The target is the antitoxin HicB from Actinomycetes.

Target sequence: MNYHVTVTREKPFWVAEVEGLPGGATETRALADIDGEVRDLISGLADVDEEEISLTWDYSHAFPEGVATALTEMLQAREALVQTRSAYERLQHDAVVGIREQGISVRDAAVLVQLSHQRVAQIAS

Starting minibinder sequence: SNPYLKYSRYILYFRDKDGIEYEIRVLVRKEDGKLFASASLINKKNKASPVIEVNSLEEVVEGLKKALKEKRNIEAKDIKLEKV

All structures and effects are computed rather than measured, each effect coming from a comparison of predicted interfaces.

## Mutant 1: R25N and S49D

Together, R25N and S49D are predicted to make the design bind the target worse than the starting sequence, which remains the incumbent. Both positions lie on binder strands: R25 grazes target F13 and E27, and S49 rests against target L41. The mutant has no reliable modelled pose. A carboxylate beside a leucine is plausibly costly, but the two substitutions cannot be judged separately.

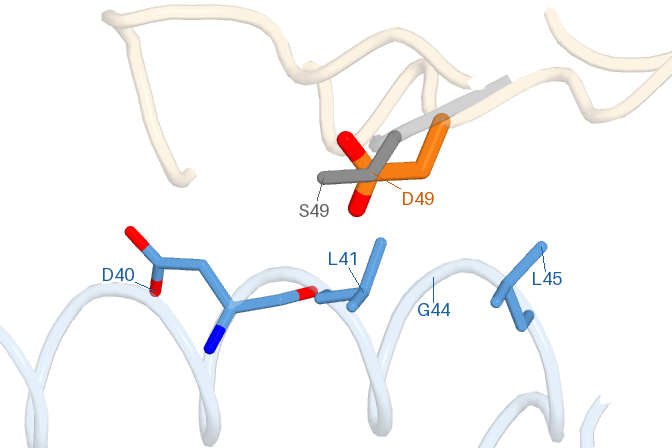
S49D beside target D40, L41, G44 and L45, with the old side chain in gray, the new one in orange and target residues in blue. Dashes in these pictures mark polar contacts in a single prediction; the text goes by what most predictions agree on, which may be fewer bonds.

## Mutant 2: L27Y and S38F

The mutant carrying L27Y and S38F behaves in the model as a compromised binder. On neighboring strands of the incumbent, L27 lies across target A25, T26 and E27, while S38 hydrogen-bonds to the backbone of A25. Two aromatic rings may overcrowd this close approach, although the mutant cannot be placed with enough confidence to tell.

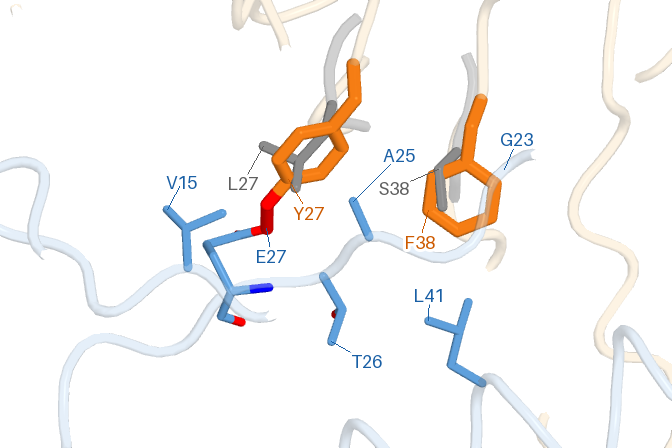
L27Y and S38F with target V15, G23, A25, T26, E27 and L41.

## Mutant 3: S40N

With S40N, the design is expected to bind the target much as before. On the binder's third strand, the serine's hydrogen bond to target T26 gives way to faint contacts with T26, E37, D40 and L41, while binder S49 gains packing against target G44. These changes may offset one another, and the incumbent keeps its serine.

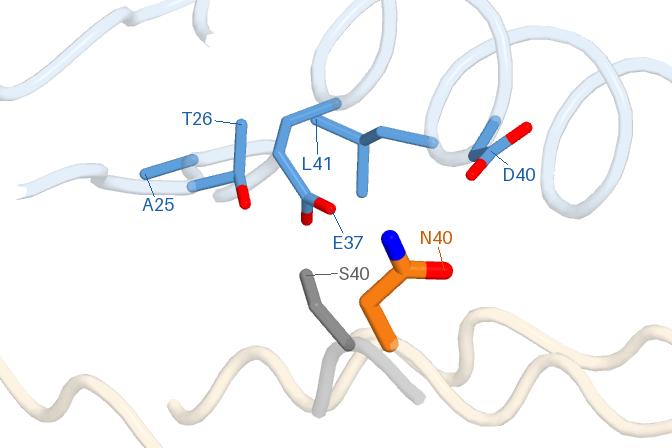
S40N with target A25, T26, E37, D40 and L41.

## Mutant 4: N2E

The computed effect of N2E on binding is essentially null. Neither asparagine nor glutamate makes a persistent target contact from the binder's N-terminal loop, so the added charge probably has little to act on. The substitution is not retained.

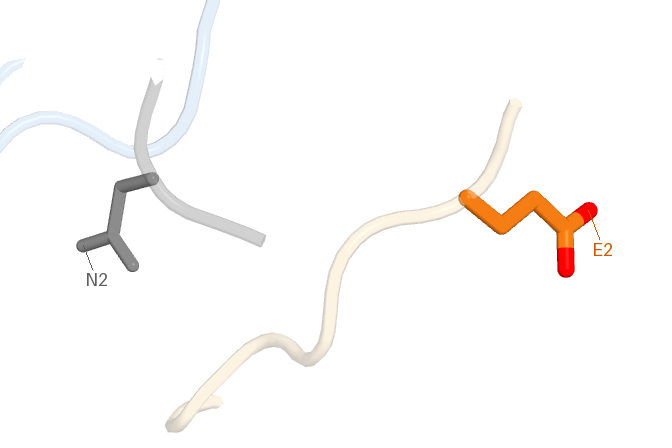
N2E, with the old binder laid onto the new pose and no target residue near enough to draw.

## Mutant 5: R9G

R9G is predicted to make the design bind worse. From the binder's first strand, R9 forms salt bridges with target E10 and E27 and lies against F13. Glycine can supply neither the charge nor the packing surface, and may also loosen the strand. Any of these could explain why no dependable complex emerges.

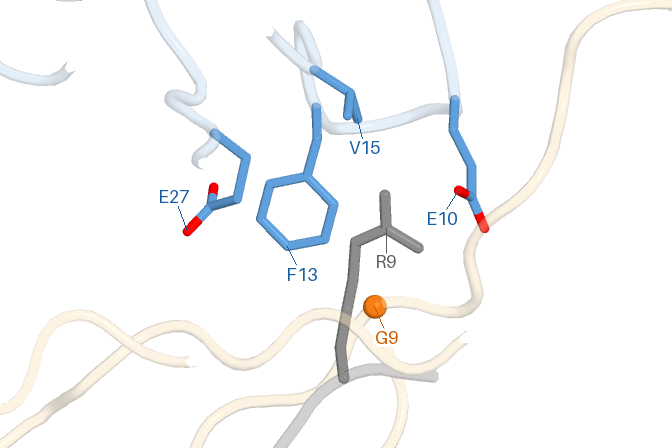
R9G with target E10, F13, V15 and E27.

## Mutant 6: R9K and L27Y

Combining R9K with L27Y yields a poorer predicted binder, whose position on the target is uncertain. Lysine preserves the charge that faces target E10 and E27 but lacks arginine's broad, hydrogen-bonding guanidinium group. Tyrosine adds bulk where leucine meets target A25 to E27. Both mutants containing L27Y fare worse, yet neither isolates it.

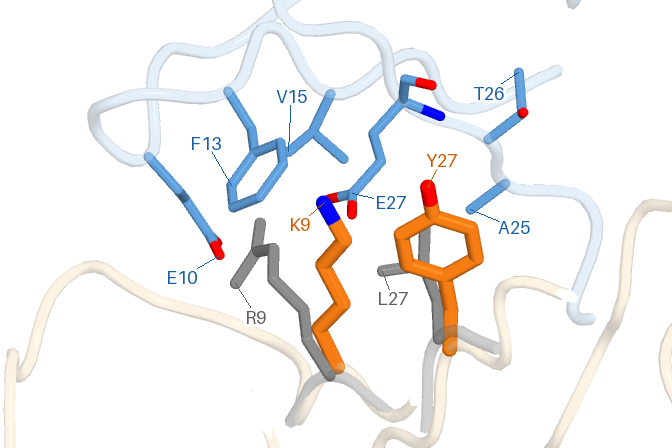
R9K and L27Y, laid onto the earlier design's pose, with target E10, F13, V15, A25, T26 and E27.

## Mutant 7: L27S

Carrying L27S, the design is expected to bind the target less readily, and its modelled pose is unreliable. Serine is small and polar, and probably cannot cover target A25, T26 and E27 as leucine does. This single substitution suggests that nonpolar packing at binder position 27 helps hold the interface together.

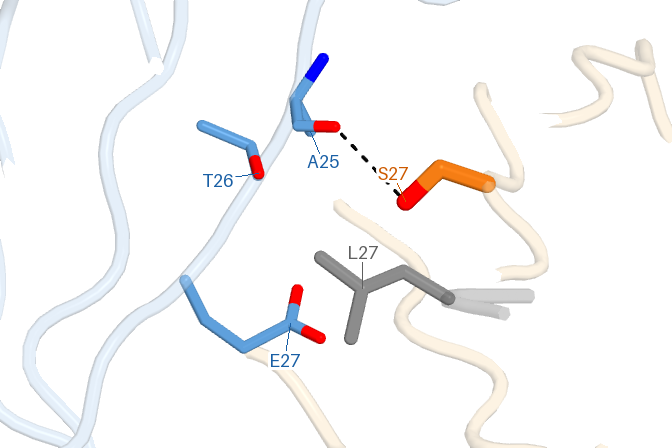
L27S with target A25, T26 and E27.

## Mutant 8: K47E

The modelled effect of K47E on binding is negligible. In a binder loop, K47 forms a salt bridge with target E50, whereas the glutamate only brushes target D40. Since even charge reversal is tolerated, the bridge appears to contribute little, as is common for ion pairs exposed to water. The incumbent retains K47.

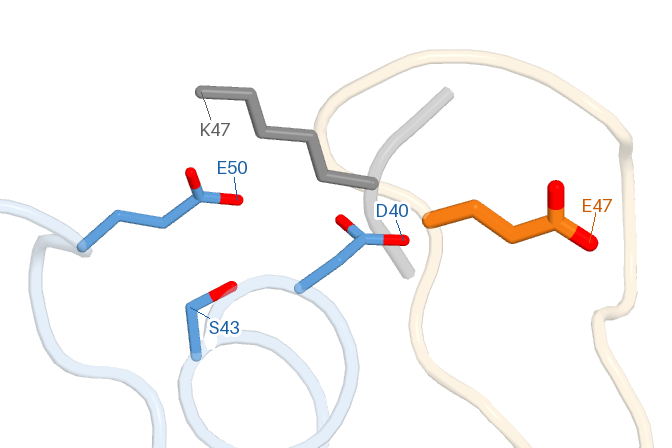
K47E with target D40, S43 and E50.

## Mutant 9: N2G

N2G is predicted to make the design bind no differently. Like asparagine and glutamate, glycine at this loop position has no lasting contact with the target, which suggests that the side chain matters little. The starting sequence is still the incumbent.

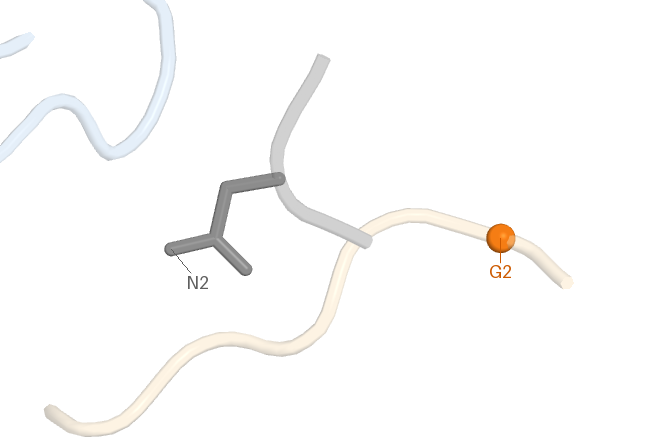
N2G, with the old binder superposed on the new pose and no target residue within drawing range.

## Mutant 10: S40Q

The S40Q mutant behaves in the model as an improved binder and becomes the incumbent. Glutamine keeps the hydrogen bond to target T26 and adds bonds to target E37 and D40, including the E37 backbone. Elsewhere, binder R25 gains a salt bridge with E37 and binder A48 settles against target L41 and G44, while binder F36 loses its packing with target G23. Asparagine offers the same amide without benefit, so glutamine's extra methylene probably provides the reach needed to engage the target helix.

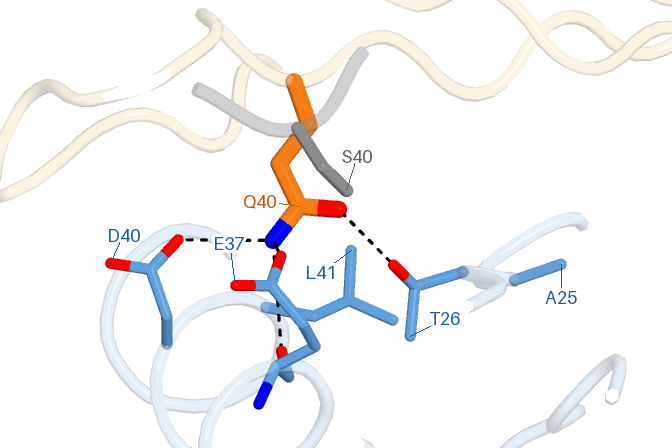
S40Q with target A25, T26, E37, D40 and L41.

## Mutant 11: R29Y

With R29Y, the design is expected to bind less readily than the new incumbent. R29, on the binder's second strand, hydrogen-bonds to the backbone of target G23, whereas tyrosine finds no steady partner. Binder S38 gains packing against G23, but binder A48 loses its contact with target G44. The flexible arginine seems better suited to reaching this target loop, and it stays.

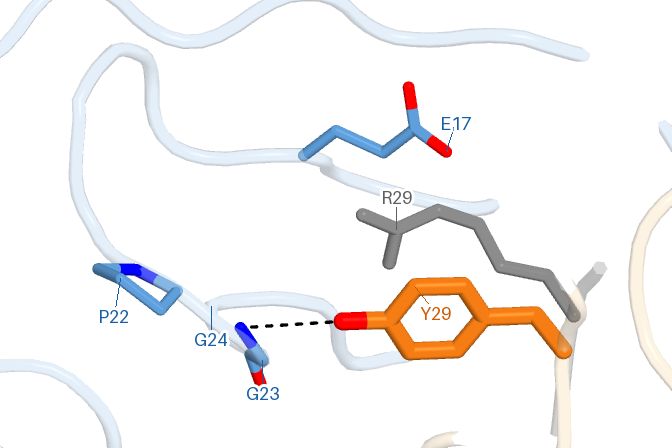
R29Y with target E17, P22, G23 and G24.

## Mutant 12: R9I and R29P

The computed effect of R9I with R29P is strongly unfavorable, and no trustworthy pose results. Isoleucine cannot reproduce the salt bridges to target E10 and E27. Proline removes the side chain that bonds to target G23 and, lacking a backbone amide hydrogen, may disrupt the binder's sheet. The share of each is unresolved.

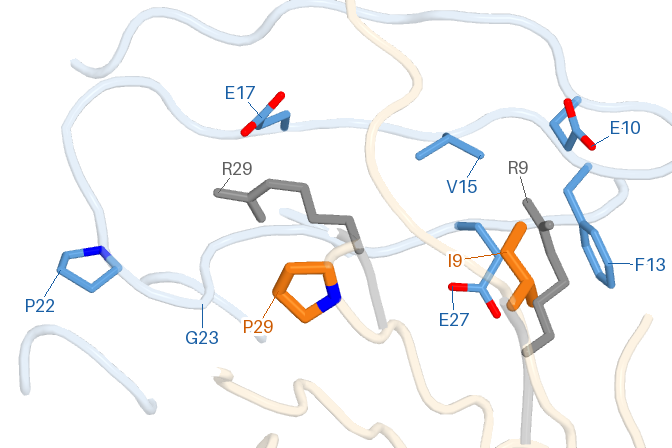
R9I and R29P with target E10, F13, V15, E17, P22, G23 and E27.

## Mutant 13: R72Y

R72Y is predicted to make the design bind far better, and it joins S40Q in the incumbent. On the binder's helix, R72 has no stable target contact, and tyrosine only skims target G44. Binder N46 gains a hydrogen bond to target E50, and binder A48 shifts its packing from target L41 to L45. The ring may help seat this edge of the binder, but the contacts do not explain so large a gain.

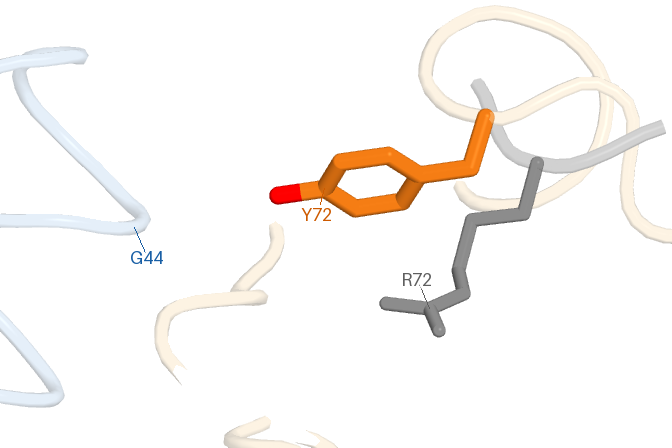
R72Y with target G44.

## Mutant 14: L41S

The mutant with L41S in the binder's third strand is modelled as a severely compromised binder. The leucine makes only marginal contact with target D40, and serine makes no consistent contact. However, binder R25 loses its bonds to target T26 and E37, and binder Y7 loses a backbone hydrogen bond to target E10. Added packing of binder F36 against target G23 and binder V51 against target L45 does not compensate. The leucine may act indirectly, by supporting the binder's fold, and is kept.

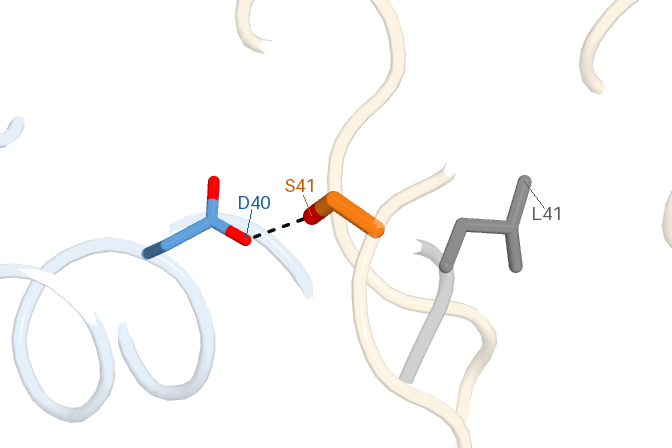
Binder substitution L41S with target D40.

## Mutant 15: N46Y

Bearing N46Y, the design is expected to bind much less readily. In the incumbent, this loop asparagine makes a backbone hydrogen bond to target D40, bonds to target S43 and E50, and nestles against S43. Tyrosine maintains none of these. Hydrogen bonds from binder R25 to target T26 and binder K71 to target G44 also vanish, while new contacts appear at target P22, G23 and L45. The ring may fit this polar site poorly and shift the binder, so the incumbent's asparagine appears the better match.

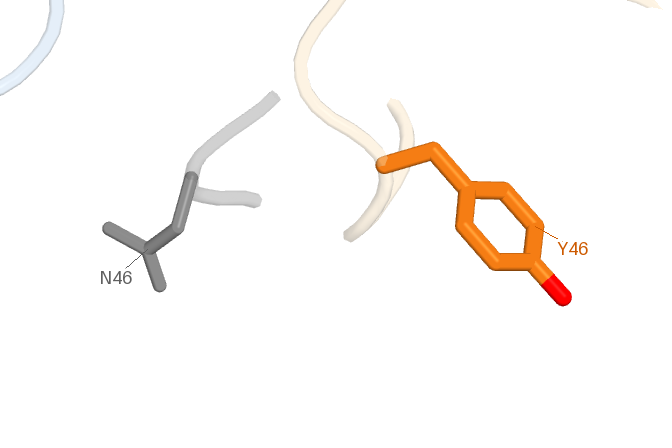
N46Y, with the old binder laid onto the new pose and no target residue close enough to show.

## Mutant 16: L5D and P50V

The predicted effect of L5D with P50V is favorable, and both enter the incumbent. In the N-terminal loop, aspartate preserves leucine's packing against target E10, although it brings like charges together. On the fourth strand, valine touches target L45 as lightly as proline does. Binder F36, S38 and K47 gain packing against target G23, G24 and D40, respectively, while binder N46 loses its bonds to target D40 and S43. Valine may suit the strand better, but neither substitution can be credited alone.

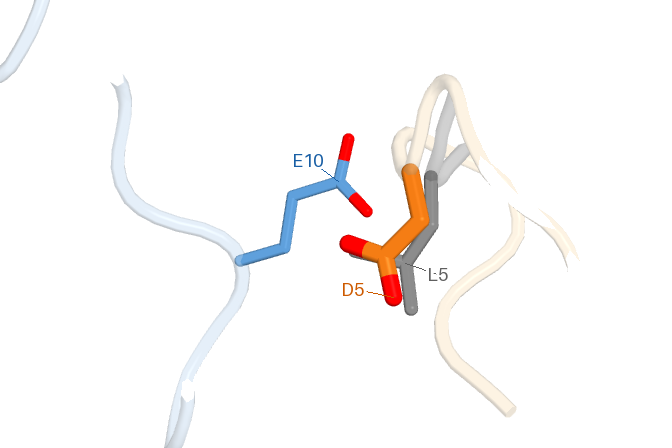
L5D with target E10.

## What the predictions favor

The best design overall carries L5D, S40Q, P50V and R72Y. Its interface is modelled with confidence, and it is predicted to bind far better than the starting design.

Final sequence: SNPYDKYSRYILYFRDKDGIEYEIRVLVRKEDGKLFASAQLINKKNKASVVIEVNSLEEVVEGLKKALKEKYNIEAKDIKLEKV

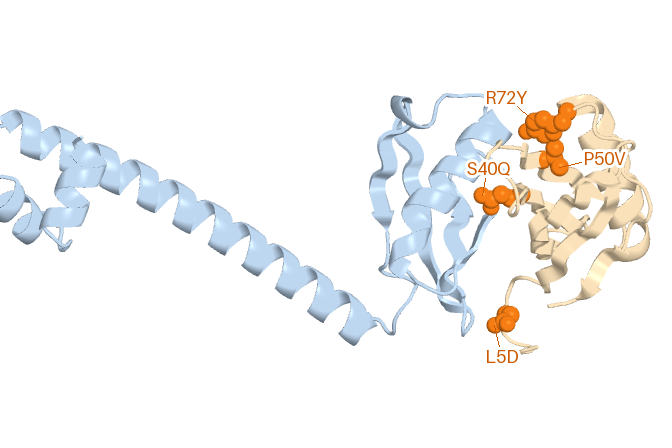
The final complex, with the target in pale blue, the binder in pale orange and side chains that differ from the start as orange spheres.

Against the strands of HicB, the predictions favor positive charge beside closely fitted packing. Binder R9 bridges target E10 and E27, and binder K6 pairs with target E17. The aromatic ring of binder Y7 covers target V15 and A25, a leucine at binder position 27 spans target A25 to E27, and the small binder S38 bonds to the A25 backbone. Nearby, binder position 29 favors arginine over tyrosine.

Against the target's helical region, they favor long polar side chains, with binder Q40 reaching target T26, E37 and D40, and binder R25 pairing with E37. They also favor tyrosine at binder position 72, which in the final complex joins binder K71 in hydrogen-bonding to the backbone of target G44.

Binder positions 2 and 47 tolerate the substitutions tried. Predicted binding suffers when binder R9, L27 or L41 is cut down to a small residue, or when tyrosine replaces binder R29 or N46. On the weaker evidence of paired substitutions, the predictions also argue against aromatic rings at binder positions 27 and 38, proline at 29, and asparagine at 25 together with aspartate at 49.